Interviewer: The target is the GntR C-terminal domain-containing protein from Paenalcaligenes hominis: MPDAVILGSSPIDLMNARLVLEPAIAATAAMHASTQDIHSMQDLIERGRQAQTPQEWEHWDSALHQRIGDATHNQLLQYFYRVLSVARSQTEWGRLRQQTLNTKNQQLYSEQHAAILQAIQARAPQEAAECMRTHLHTVKRTLIDGIDL

The starting antibody Fv, with heavy (HC) and light (LC) chains each numbered sequentially, is: VH: DVQLQESGPSLVKPSQTLSLTCSVTGDSITSYLWSWIRKFPGNRLEYMGYVSLRGGATYNPSLKSRISITRDTSKNQYYLDLNSVTTEDTATYYCANLDYGYWGQGTLVTVSA VL: DIVLTQSPATLSVTPGNSVSLSCRASQSVNSLVHWYQQKSHESPRLLIKAADTPGSGIPSRFSGSGSGTDFTLSINSVETEDFGMYFCQQQYEYTTTFGGGTKLEIK

Here is the predicted structure of the unmutated complex.
Amino acid sequence: MPDAVILGSSPIDLMNARLVLEPAIAATAAMHASTQDIHSMQDLIERGRQAQTPQEWEHWDSALHQRIGDATHNQLLQYFYRVLSVARSQTEWGRLRQQTLNTKNQQLYSEQHAAILQAIQARAPQEAAECMRTHLHTVKRTLIDGIDL
Amino acid sequence: DVQLQESGPSLVKPSQTLSLTCSVTGDSITSYLWSWIRKFPGNRLEYMGYVSLRGGATYNPSLKSRISITRDTSKNQYYLDLNSVTTEDTATYYCANLDYGYWGQGTLVTVSA
Amino acid sequence: DIVLTQSPATLSVTPGNSVSLSCRASQSVNSLVHWYQQKSHESPRLLIKAADTPGSGIPSRFSGSGSGTDFTLSINSVETEDFGMYFCQQQYEYTTTFGGGTKLEIK
């Protein structure tokens, strides 16, 4: 995919694309994740929970979502996640995260991440997809729509 | 307040295993990720690895064949074992939580015949 | 591994003057650079997190800036207690790395 198209995408386009792709990727990860994949996801969730700055949160959150994509063990799904990661690297996304992240929504996001991992550990694809969808709707409401939780 | 303290031998012979203990007070070690870092003569710092909330460990690839990091939650301690040491392993060893910036005082370990 | 290059290796300064310390990464680390101070026989002390966020209890004369590959620690009006070693750390990759340090000494 051309970098100009990806880097020209708005944060709302990014969130809409994530809502299409990431729930299905989480469901696929629930079917295929190894024990090592699950341990790695847990560590990334904890690093995000302990993040002291929005920039650290963004880093660990992006790493977690990429790790879920990697746990599908499907090279096309992993590639599609990398495209989303490039779009997340845009300055406008970072500014929105810095403006909107606080202790309260960081805690909520971490709880939602834990729920996604629990569904993946339980090998429950439909639950994993629903947990991811719920999480992404929360992110869209707080980051794009400016709604305080 | 969280405090960390390293303990163990100050002198180890080549080919032996270097074993260190980190004692943590002020919070449970199951609440955080806990690392080992070492500082060589000449001020070079090297990250060695960490133990996770679930007790699993992740290591710097450069040390992977020689290193073990474990914990004992009943003692609120975690441990470093470094096998087959050489004089190049002479360093000050620190336990730390790098996310919150908690560091122990460090312990100098010399590897010498 | 991501290599962090700190310059200068030694910086001599008269108290009251301001200084800047450089940390350059071999590849982009976004804003995931942390700065530490280490005085003789002490443990490292976190000064700045994520390029520009002061740690708890850090005097306002310390500030940080940068993103990508180039990062700066600034000390306005250096005090005698500020002399010692300064390290940068990247936490962008799983295997974190540290810079070689800058020694801040009295001129």

All structures and binding changes here are computed, without confirmation by measurement.

Does the variant with HC Leu53→Arg, HC Tyr100→Ile and LC His34→Arg enhance binding?

Designer: The original residues rest, respectively, against the target's Glu46, its Gln50 and Gln52, and its Glu56. No, predicted binding falls sharply. No reliable pose emerges, so contacts cannot explain why.

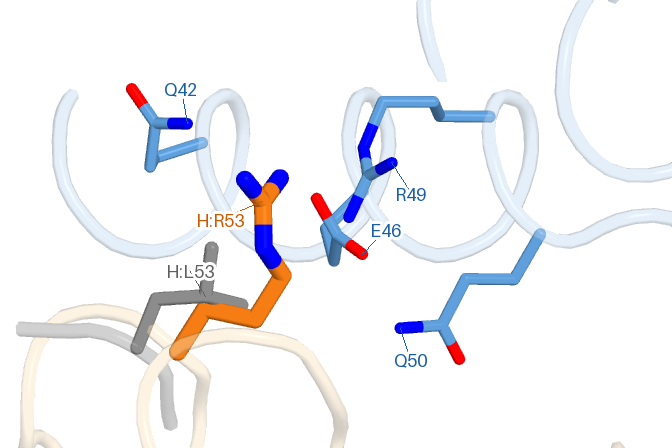
HC Leu53→Arg is overlaid on the incumbent's pose near target Glu46 and Arg49, with the old side chain gray, the new orange and target residues blue. Here and below, any dashes link polar atoms that lie close in one sampled model; some don't hold up in repeat predictions, and the text doesn't count them.

Interviewer: Is the variant with HC Tyr32→Ile and HC Ser52→Phe a stronger binder?

Designer: The tyrosine meets target Gln50, and the serine grazes Asp43. No, it's predicted to be far weaker, with no dependable pose. Phenylalanine may crowd the serine's space.

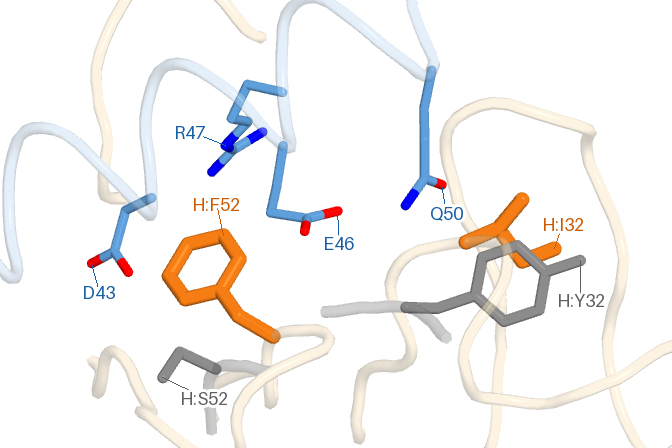
HC Ser52→Phe and HC Tyr32→Ile appear with target Asp43, Glu46, Arg47 and Gln50.

Interviewer: Would swapping the incumbent, our best so far, for HC Tyr50→Ile, HC Leu53→Pro and LC Leu32→Phe improve our hit?

Designer: HC Tyr50 hydrogen-bonds to target Asp43, HC Leu53 touches Glu46, and LC Leu32 lies against Glu56 and His59. No, it's a large predicted setback. The pose is uncertain, though proline might distort its loop.

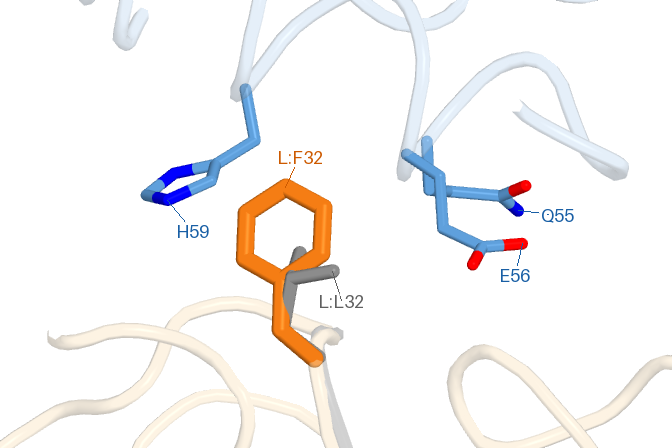
LC Leu32→Phe is overlaid on the incumbent's pose beside target Gln55, Glu56 and His59.

Interviewer: Does LC His34→Lys with LC Ala50→Tyr enhance binding?

Designer: The histidine contacts target Glu56, and the alanine Thr53. No, modelled binding drops steeply, leaving no clear pose. Both lysine and arginine at LC 34 now accompany losses, suggesting that a nearby acid is insufficient reason to add positive charge.

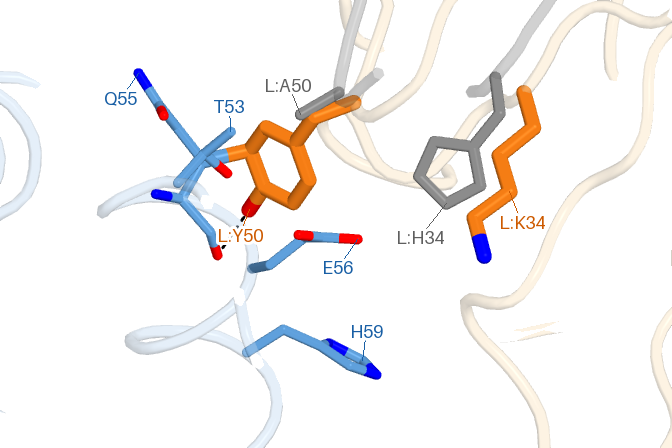
LC Ala50→Tyr and LC His34→Lys are shown with target Thr53, Gln55, Glu56 and His59.

Interviewer: Is the variant with HC Asn97→Gln and LC Lys49→His stronger?

Designer: The asparagine brushes target Gln50, while the framework lysine touches Gln52 and forms a salt bridge with Glu56. No, it's computed to be much weaker and cannot be placed reliably. Histidine, shorter and mostly neutral, probably cannot sustain that bridge.

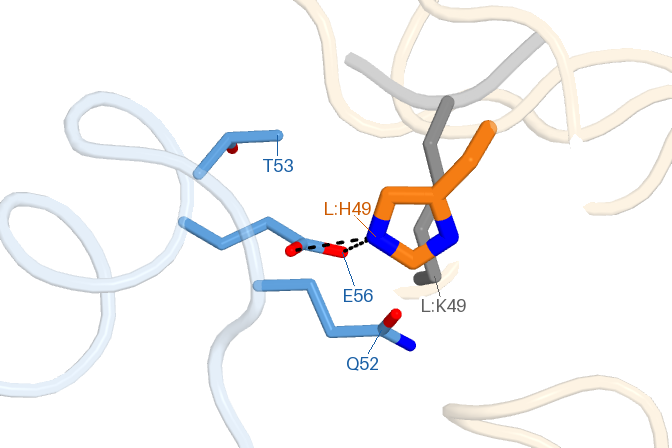
LC Lys49→His appears beside target Gln52, Thr53 and Glu56.

Interviewer: Would adopting LC Ser31→Leu and LC Ala50→His improve our hit?

Designer: The serine sits against target Gln55, and the alanine against Thr53. No, the prediction is a major setback, without a settled pose. Both replacements add bulk where room may be scarce.

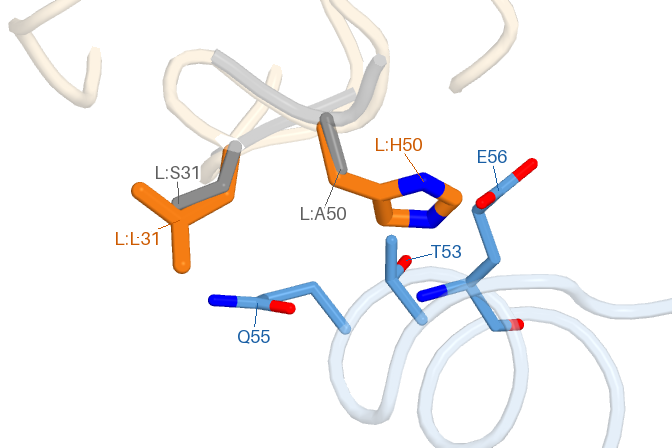
LC Ala50→His and LC Ser31→Leu are overlaid on the incumbent's pose near target Thr53 and Gln55.

Interviewer: Does combining HC Tyr32→Ser, HC Tyr50→Asp and LC Ala50→Ser enhance binding?

Designer: These positions contact target Gln50, Asp43 and Thr53, respectively. No, expected binding is greatly reduced. The geometry is unresolved, but an aspartate facing Asp43 could replace a hydrogen bond with repulsion.

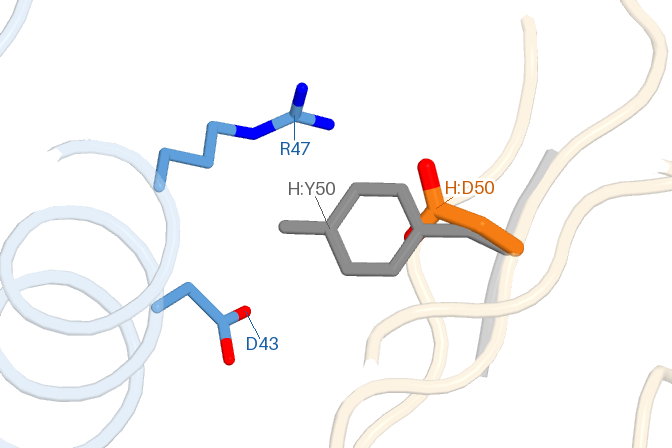
HC Tyr50→Asp is overlaid on the incumbent's pose beside target Asp43 and Arg47.

Interviewer: Do HC Tyr32→Asp and HC Asp99→Asn make a stronger binder?

Designer: The tyrosine leans on target Gln50, and the aspartate forms a salt bridge with Arg47. No, a far weaker one is predicted. Without a trustworthy pose, I can't separate adding one charge from removing the other.

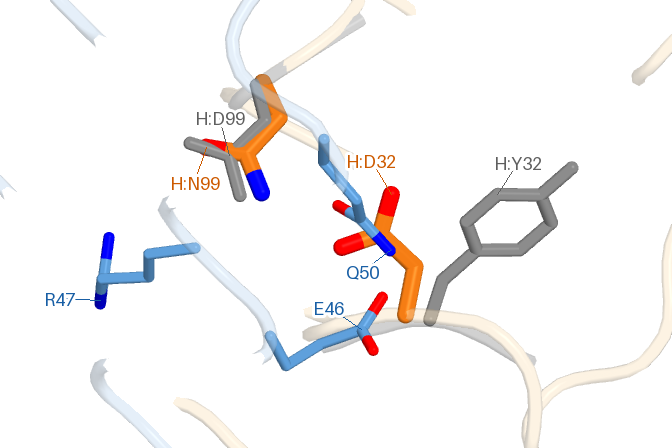
HC Asp99→Asn and HC Tyr32→Asp are overlaid on the incumbent's pose near target Glu46, Arg47 and Gln50.

Interviewer: Would swapping the incumbent for HC Tyr32→Lys with LC Asp52→Ser improve our hit?

Designer: That tyrosine again meets target Gln50, and the aspartate skims Gln55. Yes, it's a predicted improvement and becomes the incumbent. The lysine only grazes Gln50, the serine makes no lasting contact, and LC Ala50 reaches Gln55. HC Tyr50 loses Asp43, while HC Asp99 gives up its Arg47 bridge and approaches the similarly charged Glu56. These contacts don't explain the gain, though a more positive binder may suit this acid-rich site.

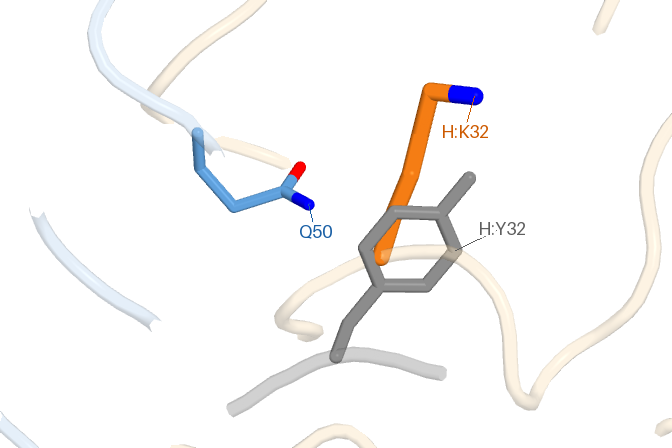
HC Tyr32→Lys is shown with target Gln50.

Interviewer: Does LC Lys49→Arg with LC Tyr92→Phe enhance binding?

Designer: The lysine bridges to target Glu56 and touches Gln52 and Thr53. The tyrosine rests on His59 and bonds to it through its backbone. No, predicted binding is essentially unaltered, so the incumbent stays. Arginine keeps the bridge, phenylalanine keeps the His59 interactions, and HC Tyr50 regains its Asp43 bond. Preserving the charge and the ring seems sufficient.

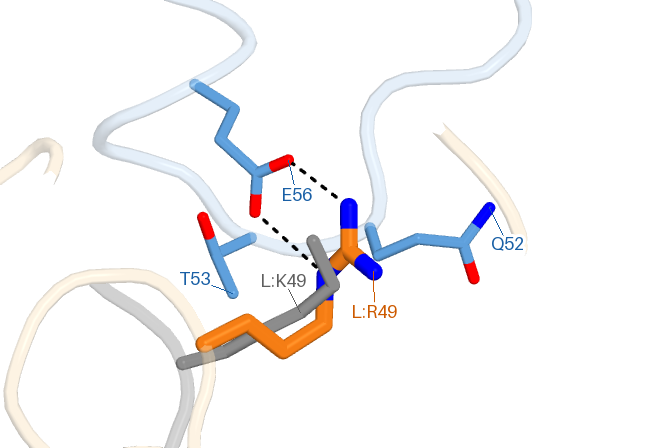
LC Lys49→Arg appears with target Gln52, Thr53 and Glu56.

Interviewer: Is the variant with LC Ala50→Tyr and LC Tyr92→Gln stronger?

Designer: The alanine nestles against target Thr53 and Gln55, and the tyrosine holds His59. No, it's modelled as far weaker, with no convincing pose. Crowding at LC 50 would fit the earlier bulky replacements, but losing the ring at LC 92 could also matter.

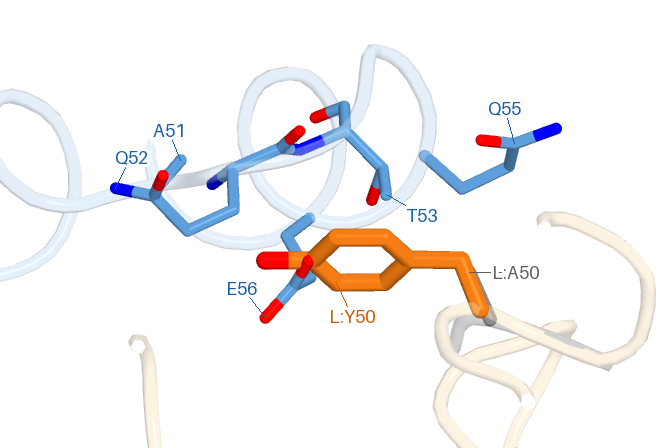
LC Ala50→Tyr is overlaid on the incumbent's pose among target Gln52, Thr53, Gln55 and Glu56.

Interviewer: Would taking HC Leu53→Gln, HC Arg54→Ser and LC Tyr94→Thr improve our hit?

Designer: The existing residues touch target Glu46, Gln42 and Leu44, respectively. Yes, it's a computed improvement, and all three carry forward. HC Gln53 hydrogen-bonds to Gln50, and HC Ser54 bonds to Glu46 through both backbone and side chain. HC Ser52 also bonds to Glu46, HC Tyr50 recovers Asp43, and LC Thr94 makes only glancing contact. Surrounding the Glu46 carboxylate with hydrogen-bond donors plausibly helps, although no replacement is isolated.

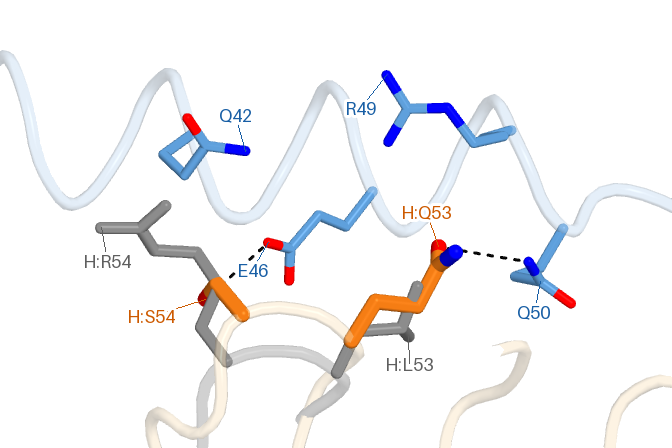
HC Arg54→Ser and HC Leu53→Gln appear with target Gln42, Glu46, Arg49 and Gln50.

Interviewer: Does the variant with HC Ser54→Arg, HC Tyr100→Trp and LC His34→Phe enhance binding?

Designer: The serine bonds to target Glu46, the tyrosine bonds to Gln52, and the histidine touches Glu56. No, predicted binding is about the same, and the incumbent remains. Arginine forms a salt bridge with Glu46 but nears the target's positive Arg49. Tryptophan lies against Gln52, and phenylalanine against Trp60. The pose shifts, adding LC hydrogen bonds to target Ser62 and Gln66 while losing HC bonds to Glu46 and Gln50, so gains and losses may cancel.

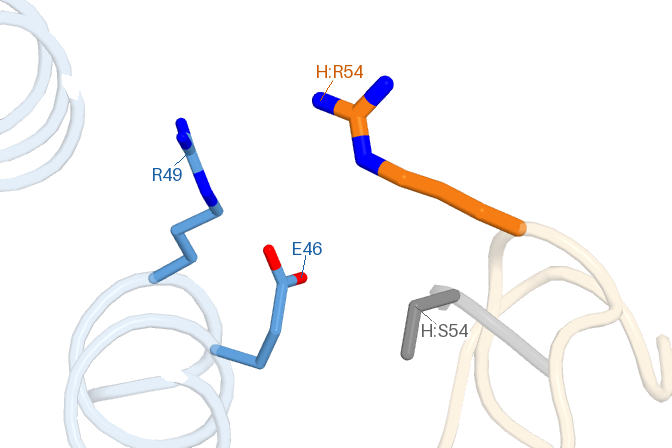
HC Ser54→Arg is shown beside target Glu46 and Arg49.

Interviewer: Do HC Ala57→Thr and LC Gln91→Glu give a stronger binder?

Designer: The alanine has no stable contact, and the glutamine lightly brushes target Arg47, Glu56, His59 and Trp60. Yes, it's predicted to be stronger and becomes the incumbent. LC Glu91 forms a salt bridge with Arg47 and a hydrogen bond with Trp60, which probably outweigh its closeness to the negative Glu56. HC Thr57 merely grazes target His39, but I can't exclude a contribution. HC Gln53 also moves its hydrogen bond from Gln50 to the Glu46 backbone.

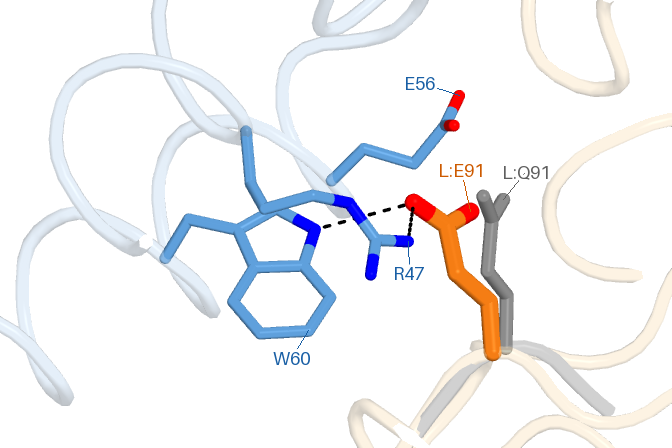
LC Gln91→Glu appears among target Arg47, Glu56 and Trp60.

Interviewer: Would swapping the incumbent for HC Ser52→Asn with LC Thr94→Trp improve our hit?

Designer: The serine bonds to target Glu46, while the threonine skims Asp43, Arg47 and Trp60. No, it's a predicted setback. Asparagine bonds to both Asp43 and Glu46, and tryptophan covers Asp43 and Leu44. However, HC Gln53 loses its bond to the Glu46 backbone, and HC Tyr100 its bond to Gln52. The larger side chains may gain their contacts by unsettling others.

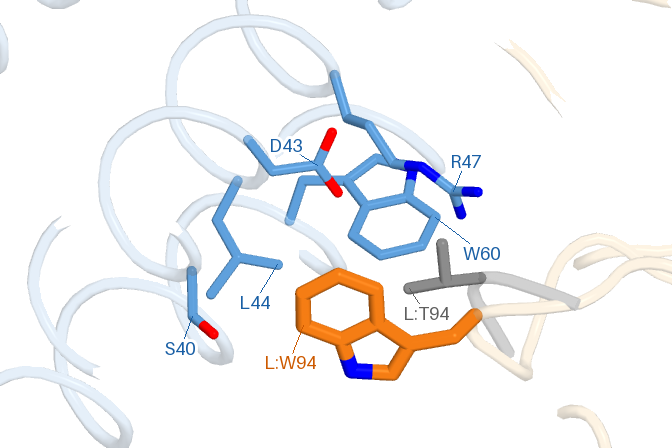
LC Thr94→Trp is shown with target Asp43, Leu44, Arg47 and Trp60.

Interviewer: Which design is best overall?

Designer: It carries HC Tyr32→Lys, Leu53→Gln, Arg54→Ser and Ala57→Thr, plus LC Asp52→Ser, Gln91→Glu and Tyr94→Thr. It has a confidently modelled interface and is predicted to bind far better than the start: VH: DVQLQESGPSLVKPSQTLSLTCSVTGDSITSKLWSWIRKFPGNRLEYMGYVSQSGGTTYNPSLKSRISITRDTSKNQYYLDLNSVTTEDTATYYCANLDYGYWGQGTLVTVSA VL: DIVLTQSPATLSVTPGNSVSLSCRASQSVNSLVHWYQQKSHESPRLLIKAASTPGSGIPSRFSGSGSGTDFTLSINSVETEDFGMYFCQQEYETTTTFGGGTKLEIK

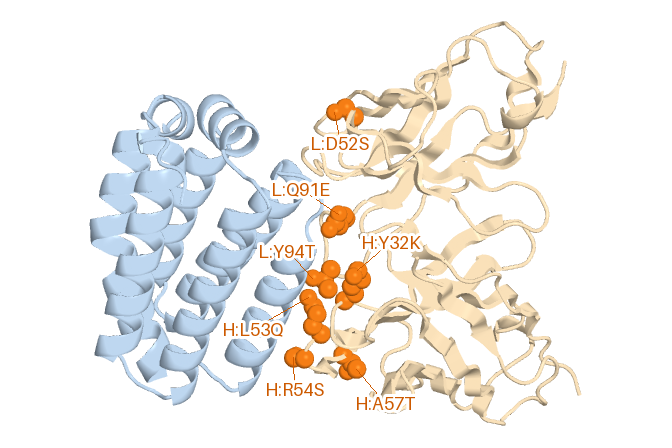
The whole complex shows the target in pale blue and the binder in pale orange, with replaced side chains as orange spheres.

Interviewer: What does this target want from a binder?

Designer: The predictions favor well-placed polar partners along its helices. On the heavy chain, that means small hydrogen-bond donors at HC 52 and 54 for target Glu46, glutamine at HC 53 beside them, and tyrosines at HC 50 and 100 for Asp43 and Gln52. On the light chain, they favor an acid at LC 91 for target Arg47 and Trp60, a long positive side chain at LC 49 for Glu56, and an aromatic ring at LC 92 against His59.

They lean against enlarging HC 52, replacing LC Ala50, or putting positive charge at LC 34, proline at HC 53 or an acid at HC 50. Every variant combines replacements, so each of these preferences remains an inference.